# Fitting a nanobody to a GIY-YIG domain protein

The surface this nanobody covers combines a helix, neighbouring loops and a short piece of strand. It belongs to a GIY-YIG domain-containing protein from an Acidobacteriota bacterium. All structures and binding effects here are computed predictions, not measurements.

Target sequence: MLNSTSETNETRLWTVYLIECQDGTYYCGVCLLERLELRIAEHNSGKGARYTSARYPVKLITSTKGLNKQQAYRLEYRVKKMRRDKKIACLKNYRT

Starting nanobody: EVQLVESGGGLVQAGGSLRLSCVASGIGKISNLAAWYRQPPGNERDWVATIVKEKTIYADSVKGRFTVSRDNAKNTLYLQMNSLEPEDTATYYCWDLTKFIWGQGTLVTVSS

Structure prediction before any mutation:
Amino acid sequence: MLNSTSETNETRLWTVYLIECQDGTYYCGVCLLERLELRIAEHNSGKGARYTSARYPVKLITSTKGLNKQQAYRLEYRVKKMRRDKKIACLKNYRT
Amino acid sequence: EVQLVESGGGLVQAGGSLRLSCVASGIGKISNLAAWYRQPPGNERDWVATIVKEKTIYADSVKGRFTVSRDNAKNTLYLQMNSLEPEDTATYYCWDLTKFIWGQGTLVTVSS
Repeated sequence: MLNSTSETNETRLWTVYLIECQDGTYYCGVCLLERLELRIAEHNSGKGARYTSARYPVKLITSTKGLNKQQAYRLEYRVKKMRRDKKIACLKNYRT
Repeated sequence: EVQLVESGGGLVQAGGSLRLSCVASGIGKISNLAAWYRQPPGNERDWVATIVKEKTIYADSVKGRFTVSRDNAKNTLYLQMNSLEPEDTATYYCWDLTKFIWGQGTLVTVSS
């Protein structure tokens, strides 16, 4: 495995986000921070994910500040398993 | 408070064109993430087009005929509709997808 500067923990290009779907359910995803608005647009056009394509319009509830890739995917995994009432606080208060 | 107001709807013959406008009233700007939806009579609301910053995306049914644009100086979002078809008949809604607000809609009727 080759280590490069573009893959270090100092590269905080990722965000974990939580959206509320039309039916009141939450969807948690990960994307590049610079693409968050576009990703929300994809969810709102039925082109985002299978779950959200039947449940738009969707509303962005919260997202993290920039994280490295490993941090973002680990956080997404945890949030998906959390109870609904803990997801927002987890994302708002997340520290690296 | 900010409200979105759509205008420009009306009756047009097939093959014609219309330009819809969406203006924010009050203090505030339309967010970078905004969209047009439409609701045909008796049907569910469908996505038409989205603008995010400078990128635009369109539903397959309107691609090549409709164009979304923004005039920041006028705080206005536009939907240019060309080559209109009867199937485009609907109430058109402008949405700010960040603030999650929308207007009352403007009716477009395309006659054959």

Numbering is sequential along each chain, without an antibody scheme. Residues belong to the nanobody unless marked as the target's. Each variant is made from, and compared with, the best design so far, called the reference.

## The helix face and the adjoining loop

Q: What does L33T + I57L + L97Q do, with one change in each binding loop (CDR)?

A: It is predicted to strengthen binding and becomes the reference. In CDR1, L33 rests against target I40 and A41, whereas T33 hydrogen-bonds to target E37. In CDR3, L97 merely packs against target N44; Q97 hydrogen-bonds to it and to the backbone of target E37 and A41, while covering target I40 and A41. Position 57 stays peripheral. Polar side chains appear to satisfy groups that leucine cannot.

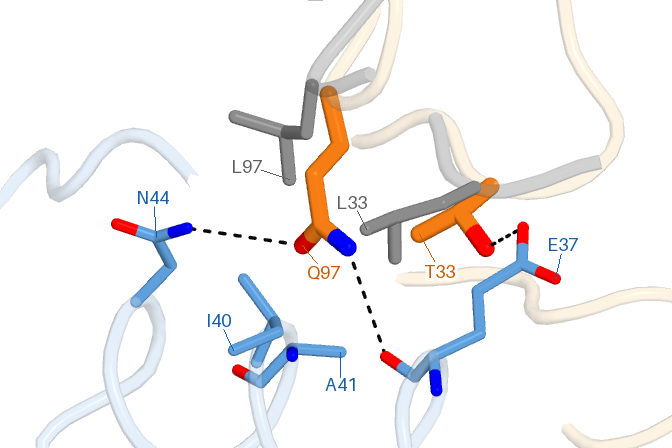
L97Q and L33T beside target E37, I40, A41 and N44, with old side chains gray, new ones orange and target residues blue. Each close-up shows one of several predicted models, with close polar atoms joined by dashes; the text goes by what most predictions agree on, which may be fewer bonds.

Q: How does T33I + T50V + F100S fare?

A: Predicted affinity is much lower. The variant has no reliably modelled pose, so explanations are inferences: isoleucine lacks the hydroxyl of T33, and serine removes the CDR3 ring lying against target P57, V58 and K59.

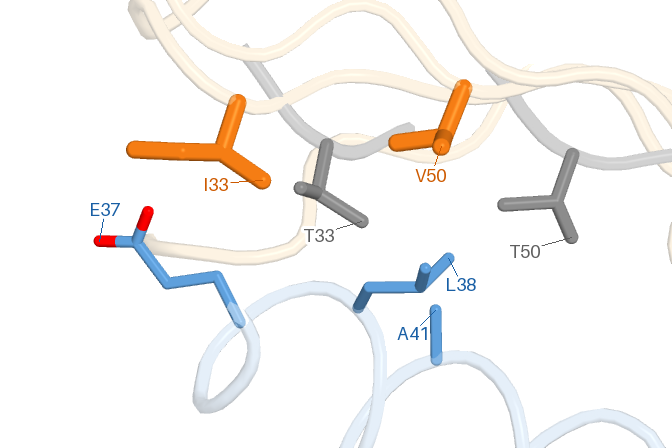
T33I and T50V near target E37, L38 and A41.

Q: And N32Q + T33S + L57A + F100M?

A: It is predicted to weaken binding greatly, and its placement is again uncertain. Serine keeps a hydroxyl and methionine stays hydrophobic, so the shapes of T33 and F100 may matter too, though the four changes cannot be separated.

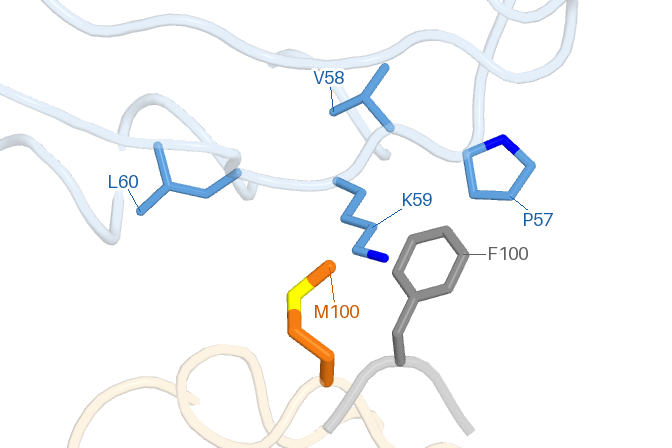
F100M alongside target P57, V58, K59 and L60.

Q: What follows from N32T + A34M + W95F, in CDR1 and CDR3?

A: Predicted affinity is higher, and all three changes carry forward. N32 only grazes target E37, while T32 hydrogen-bonds to it. The smaller ring at 95 leaves target N44 but keeps target P57, which framework W102 now also contacts. Position 34 has no lasting target contact either way.

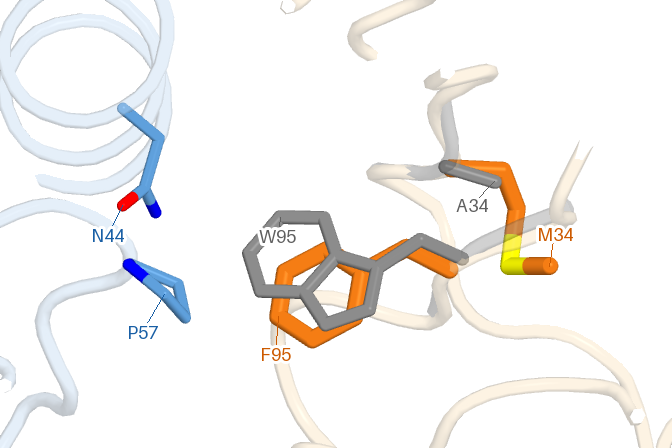
W95F and A34M with target N44 and P57.

## CDR2 and CDR3 across the site

Q: What is the effect of K55R + F95S + T98R + F100Y?

A: It is predicted to be highly damaging. R98 gains a salt bridge to target E37, but S95 loses target P57 and R55 scarcely reaches target L38. Y100 leaves target P57 and V58 and bonds to the backbone of target L60, while Q97 loses part of its hold on the helix. One new charge pair apparently cannot repay so much lost packing.

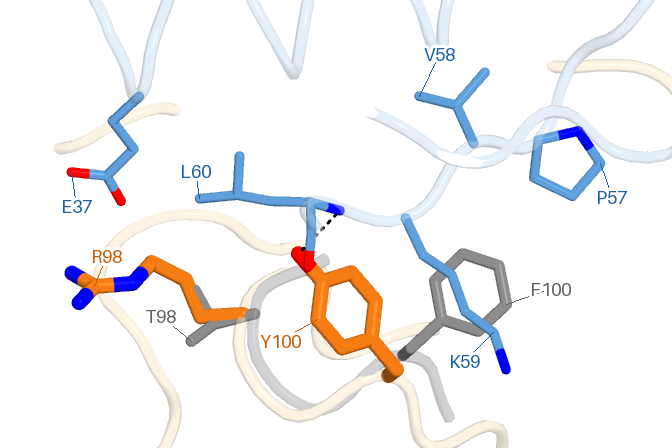
F100Y and T98R with target E37 and P57 through L60.

Q: What about V52L + K53Y + Y58E, all in CDR2?

A: The set is predicted to be tolerated, with binding about unchanged, and the reference stays. Leucine covers target E37 and L38 as valine does. Positions 53 and 58 still just brush target E37 and K47, respectively, so the new glutamate finds no salt bridge.

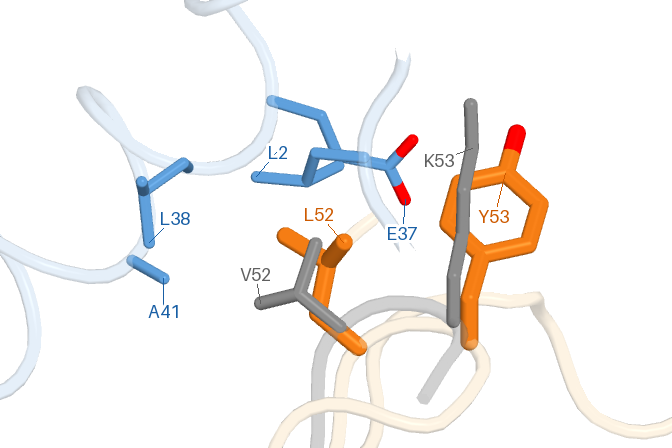
V52L and K53Y near target E37, L38 and A41.

Q: Where does G28T + K55I + Q97N lead?

A: It is predicted to diminish binding. Asparagine, one carbon shorter than glutamine, keeps the bond to target N44 but loses the backbone bonds and packing along the helix, suggesting that reach matters. I55 preserves contact with target L38, and position 28 in CDR1 stays off the interface.

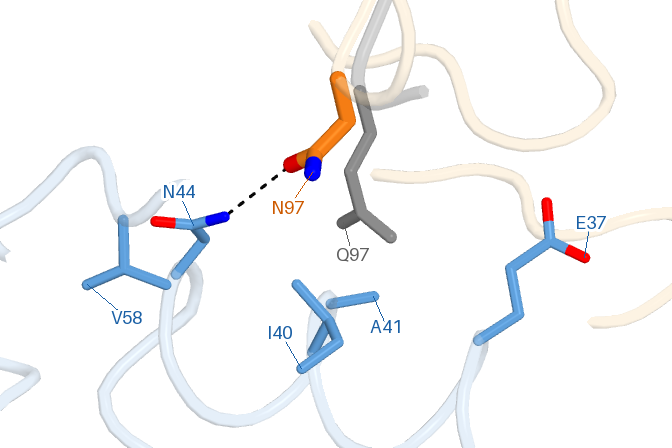
Q97N among target E37, I40, A41 and N44.

Q: How does G28S + K53R + T56L + F100Y compare?

A: This variant is predicted to boost binding and becomes the reference. Where K53 hardly meets target E37, R53 lies against it and forms a salt bridge. Y100 keeps the ring's contacts with target P57, V58 and K59 and adds a hydrogen bond to the backbone of target P57. Its different fit from the earlier Y100 may reflect having F95 in place. Positions 28 and 56 make no steady contact.

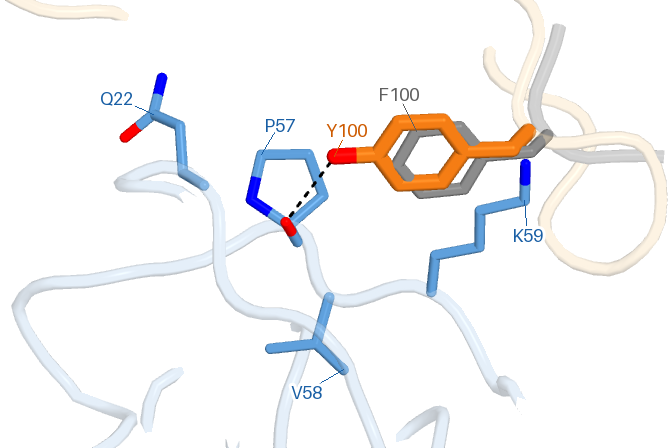
F100Y beside target P57, V58 and K59.

## Around target E37 and P57

Q: What happens with T32S + T33L + Y100F?

A: Predicted affinity is far lower. Positions 32 and 33 both lose their hydrogen bonds to target E37, with L33 leaning on target A41 instead. F100 loses the bond to target P57, and unchanged Q97 loses both bonds to the helix backbone. These polar contacts seem to support one another.

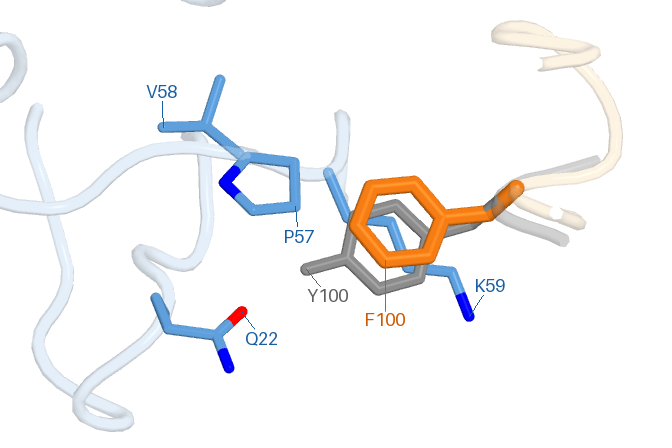
Y100F beside target P57, V58 and K59.

Q: What does T33R + L57Y + F95G bring?

A: It is predicted to weaken binding severely, and no dependable pose emerges. Although target E37 is acidic, arginine may be too large for the space T33 occupies, and glycine leaves no side chain to meet target P57.

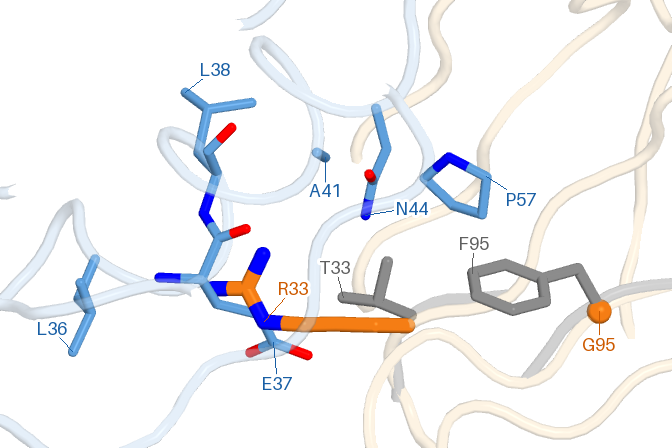
T33R and F95G, laid onto the reference pose, near target E37, A41, N44 and P57.

Q: How about V52T + Y58V + Y100I?

A: This combination is predicted to be very damaging. I100 retains target K59 but gives up target P57 and V58, suggesting that a branched side chain cannot span the loop as a ring does. T52 keeps target L38 but loses target E37, and T33 loses its backbone bond to that glutamate. Position 58 remains marginal.

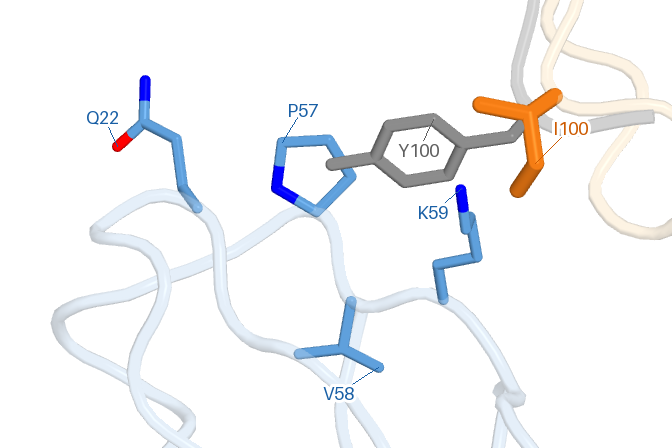
Y100I with target P57, V58 and K59.

Q: What if three starting residues return, as R53K + F95W + Y100F?

A: Predicted affinity is lower. W95 regains target N44, but the salt bridge to target E37 and the hydrogen bond to target P57 disappear. Keeping the same charge and aromatic character seems insufficient to replace those bonds.

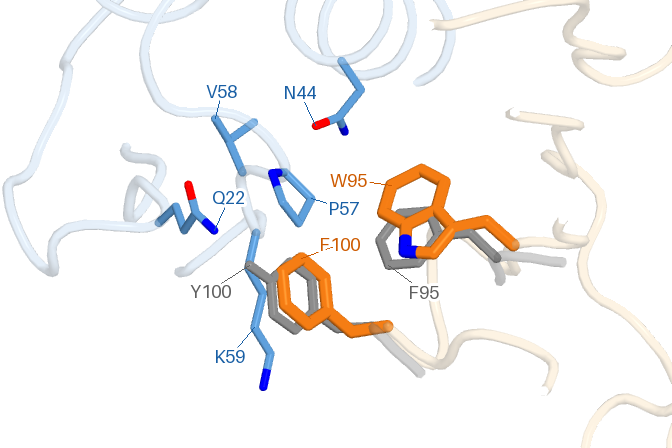
Y100F and F95W near target N44, P57, V58 and K59.

## The CDR2 rim and the centre of the interface

Q: What comes of T50S + L57V + Y58S + F95L?

A: It is predicted to diminish binding sharply. The three smaller CDR2 side chains give up light contacts with target L38, A41 and K47, and L95 no longer holds target P57. T33 and R53 also loosen from target E37, so trimming several side chains may unsettle the whole fit.

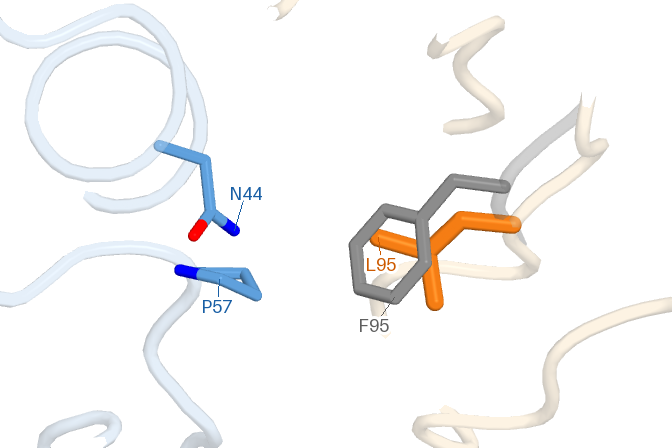
F95L with target N44 and P57.

Q: How does T33L + K55I + Q97N + Y100F turn out?

A: Predicted affinity is much lower. L33 trades its bonds to target E37 for packing against target I40 and A41. N97 keeps target N44 and bonds to the backbone of target V58, but abandons the helix backbone. F100 loses its hydrogen bond, while I55 still meets target L38. The new contacts appear to be poor compensation.

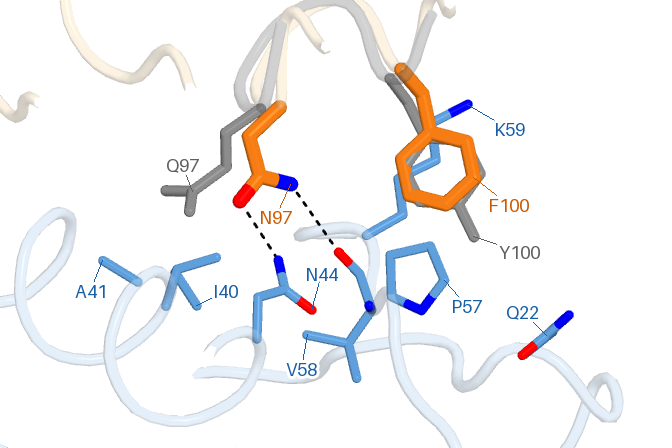
Q97N and Y100F among target I40, A41, N44, P57 and V58.

Q: What results from T32S + T33S + V52P?

A: It is predicted to weaken binding substantially. Both serines have hydroxyls, yet they only skim target E37; threonine's methyl group may help orient the bond. P52 loses target L38, and R53 and Q97 also shed helix contacts, so the serines cannot take all the blame.

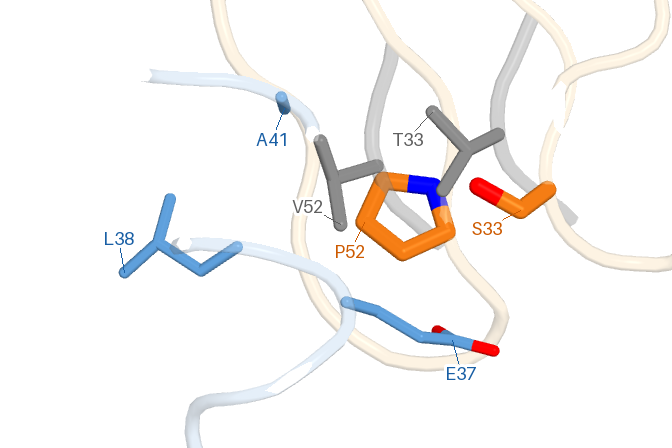
V52P and T33S near target E37, L38 and A41.

Q: What does T50K + L57F + F95V do?

A: It is predicted to be severely damaging, with no trustworthy pose to show why. Lysine and phenylalanine may crowd the helix near target A41, while valine may be too short to reach target P57.

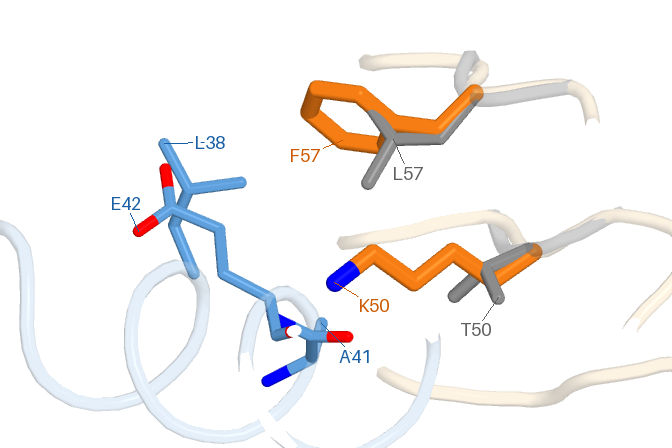
T50K and L57F near target L38, A41 and E42.

## The interface as a whole

The best design is the reference carrying G28S + N32T + L33T + A34M + K53R + T56L + I57L + W95F + L97Q + F100Y. Its predicted affinity is far higher than the starting nanobody's, and its interface is confidently modelled.

Final nanobody: EVQLVESGGGLVQAGGSLRLSCVASGISKISTTMAWYRQPPGNERDWVATIVREKLLYADSVKGRFTVSRDNAKNTLYLQMNSLEPEDTATYYCFDQTKYIWGQGTLVTVSS

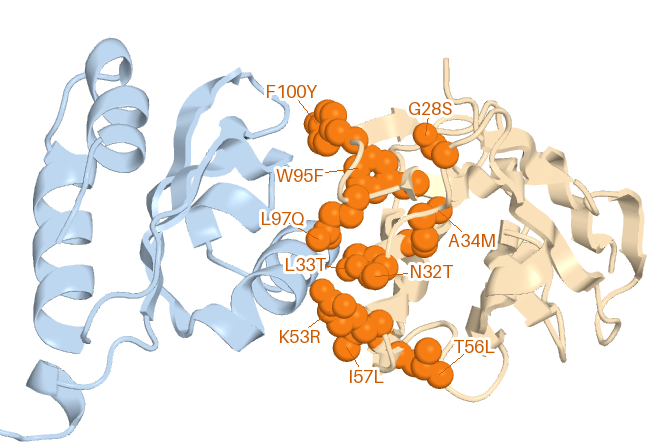
The whole final complex, with the target pale blue, the nanobody pale orange and side chains that differ from the start as orange spheres.

Because changes always come in groups, each position's role is inferred. Along the helix, the predictions favor polar side chains of the right shape and length: T32, T33 and R53 around target E37, and Q97 reaching both the helix backbone and target N44. Beside them, V52 and K55 cover target L38, and leucine appears acceptable at 52.

At the loop, they favor aromatic rings around target P57: F95, W102 and Y100, which also bonds to the backbone there. Framework Y37 meets target N44 and Y56, and W47 meets target S45.

The predictions argue against sets of changes that replace T33, shorten Q97, remove the rings at 95 or 100, or add bulk at 50 and 57. They favor a binder that keeps the helix hydrogen bonds and the aromatic cover of the loop together.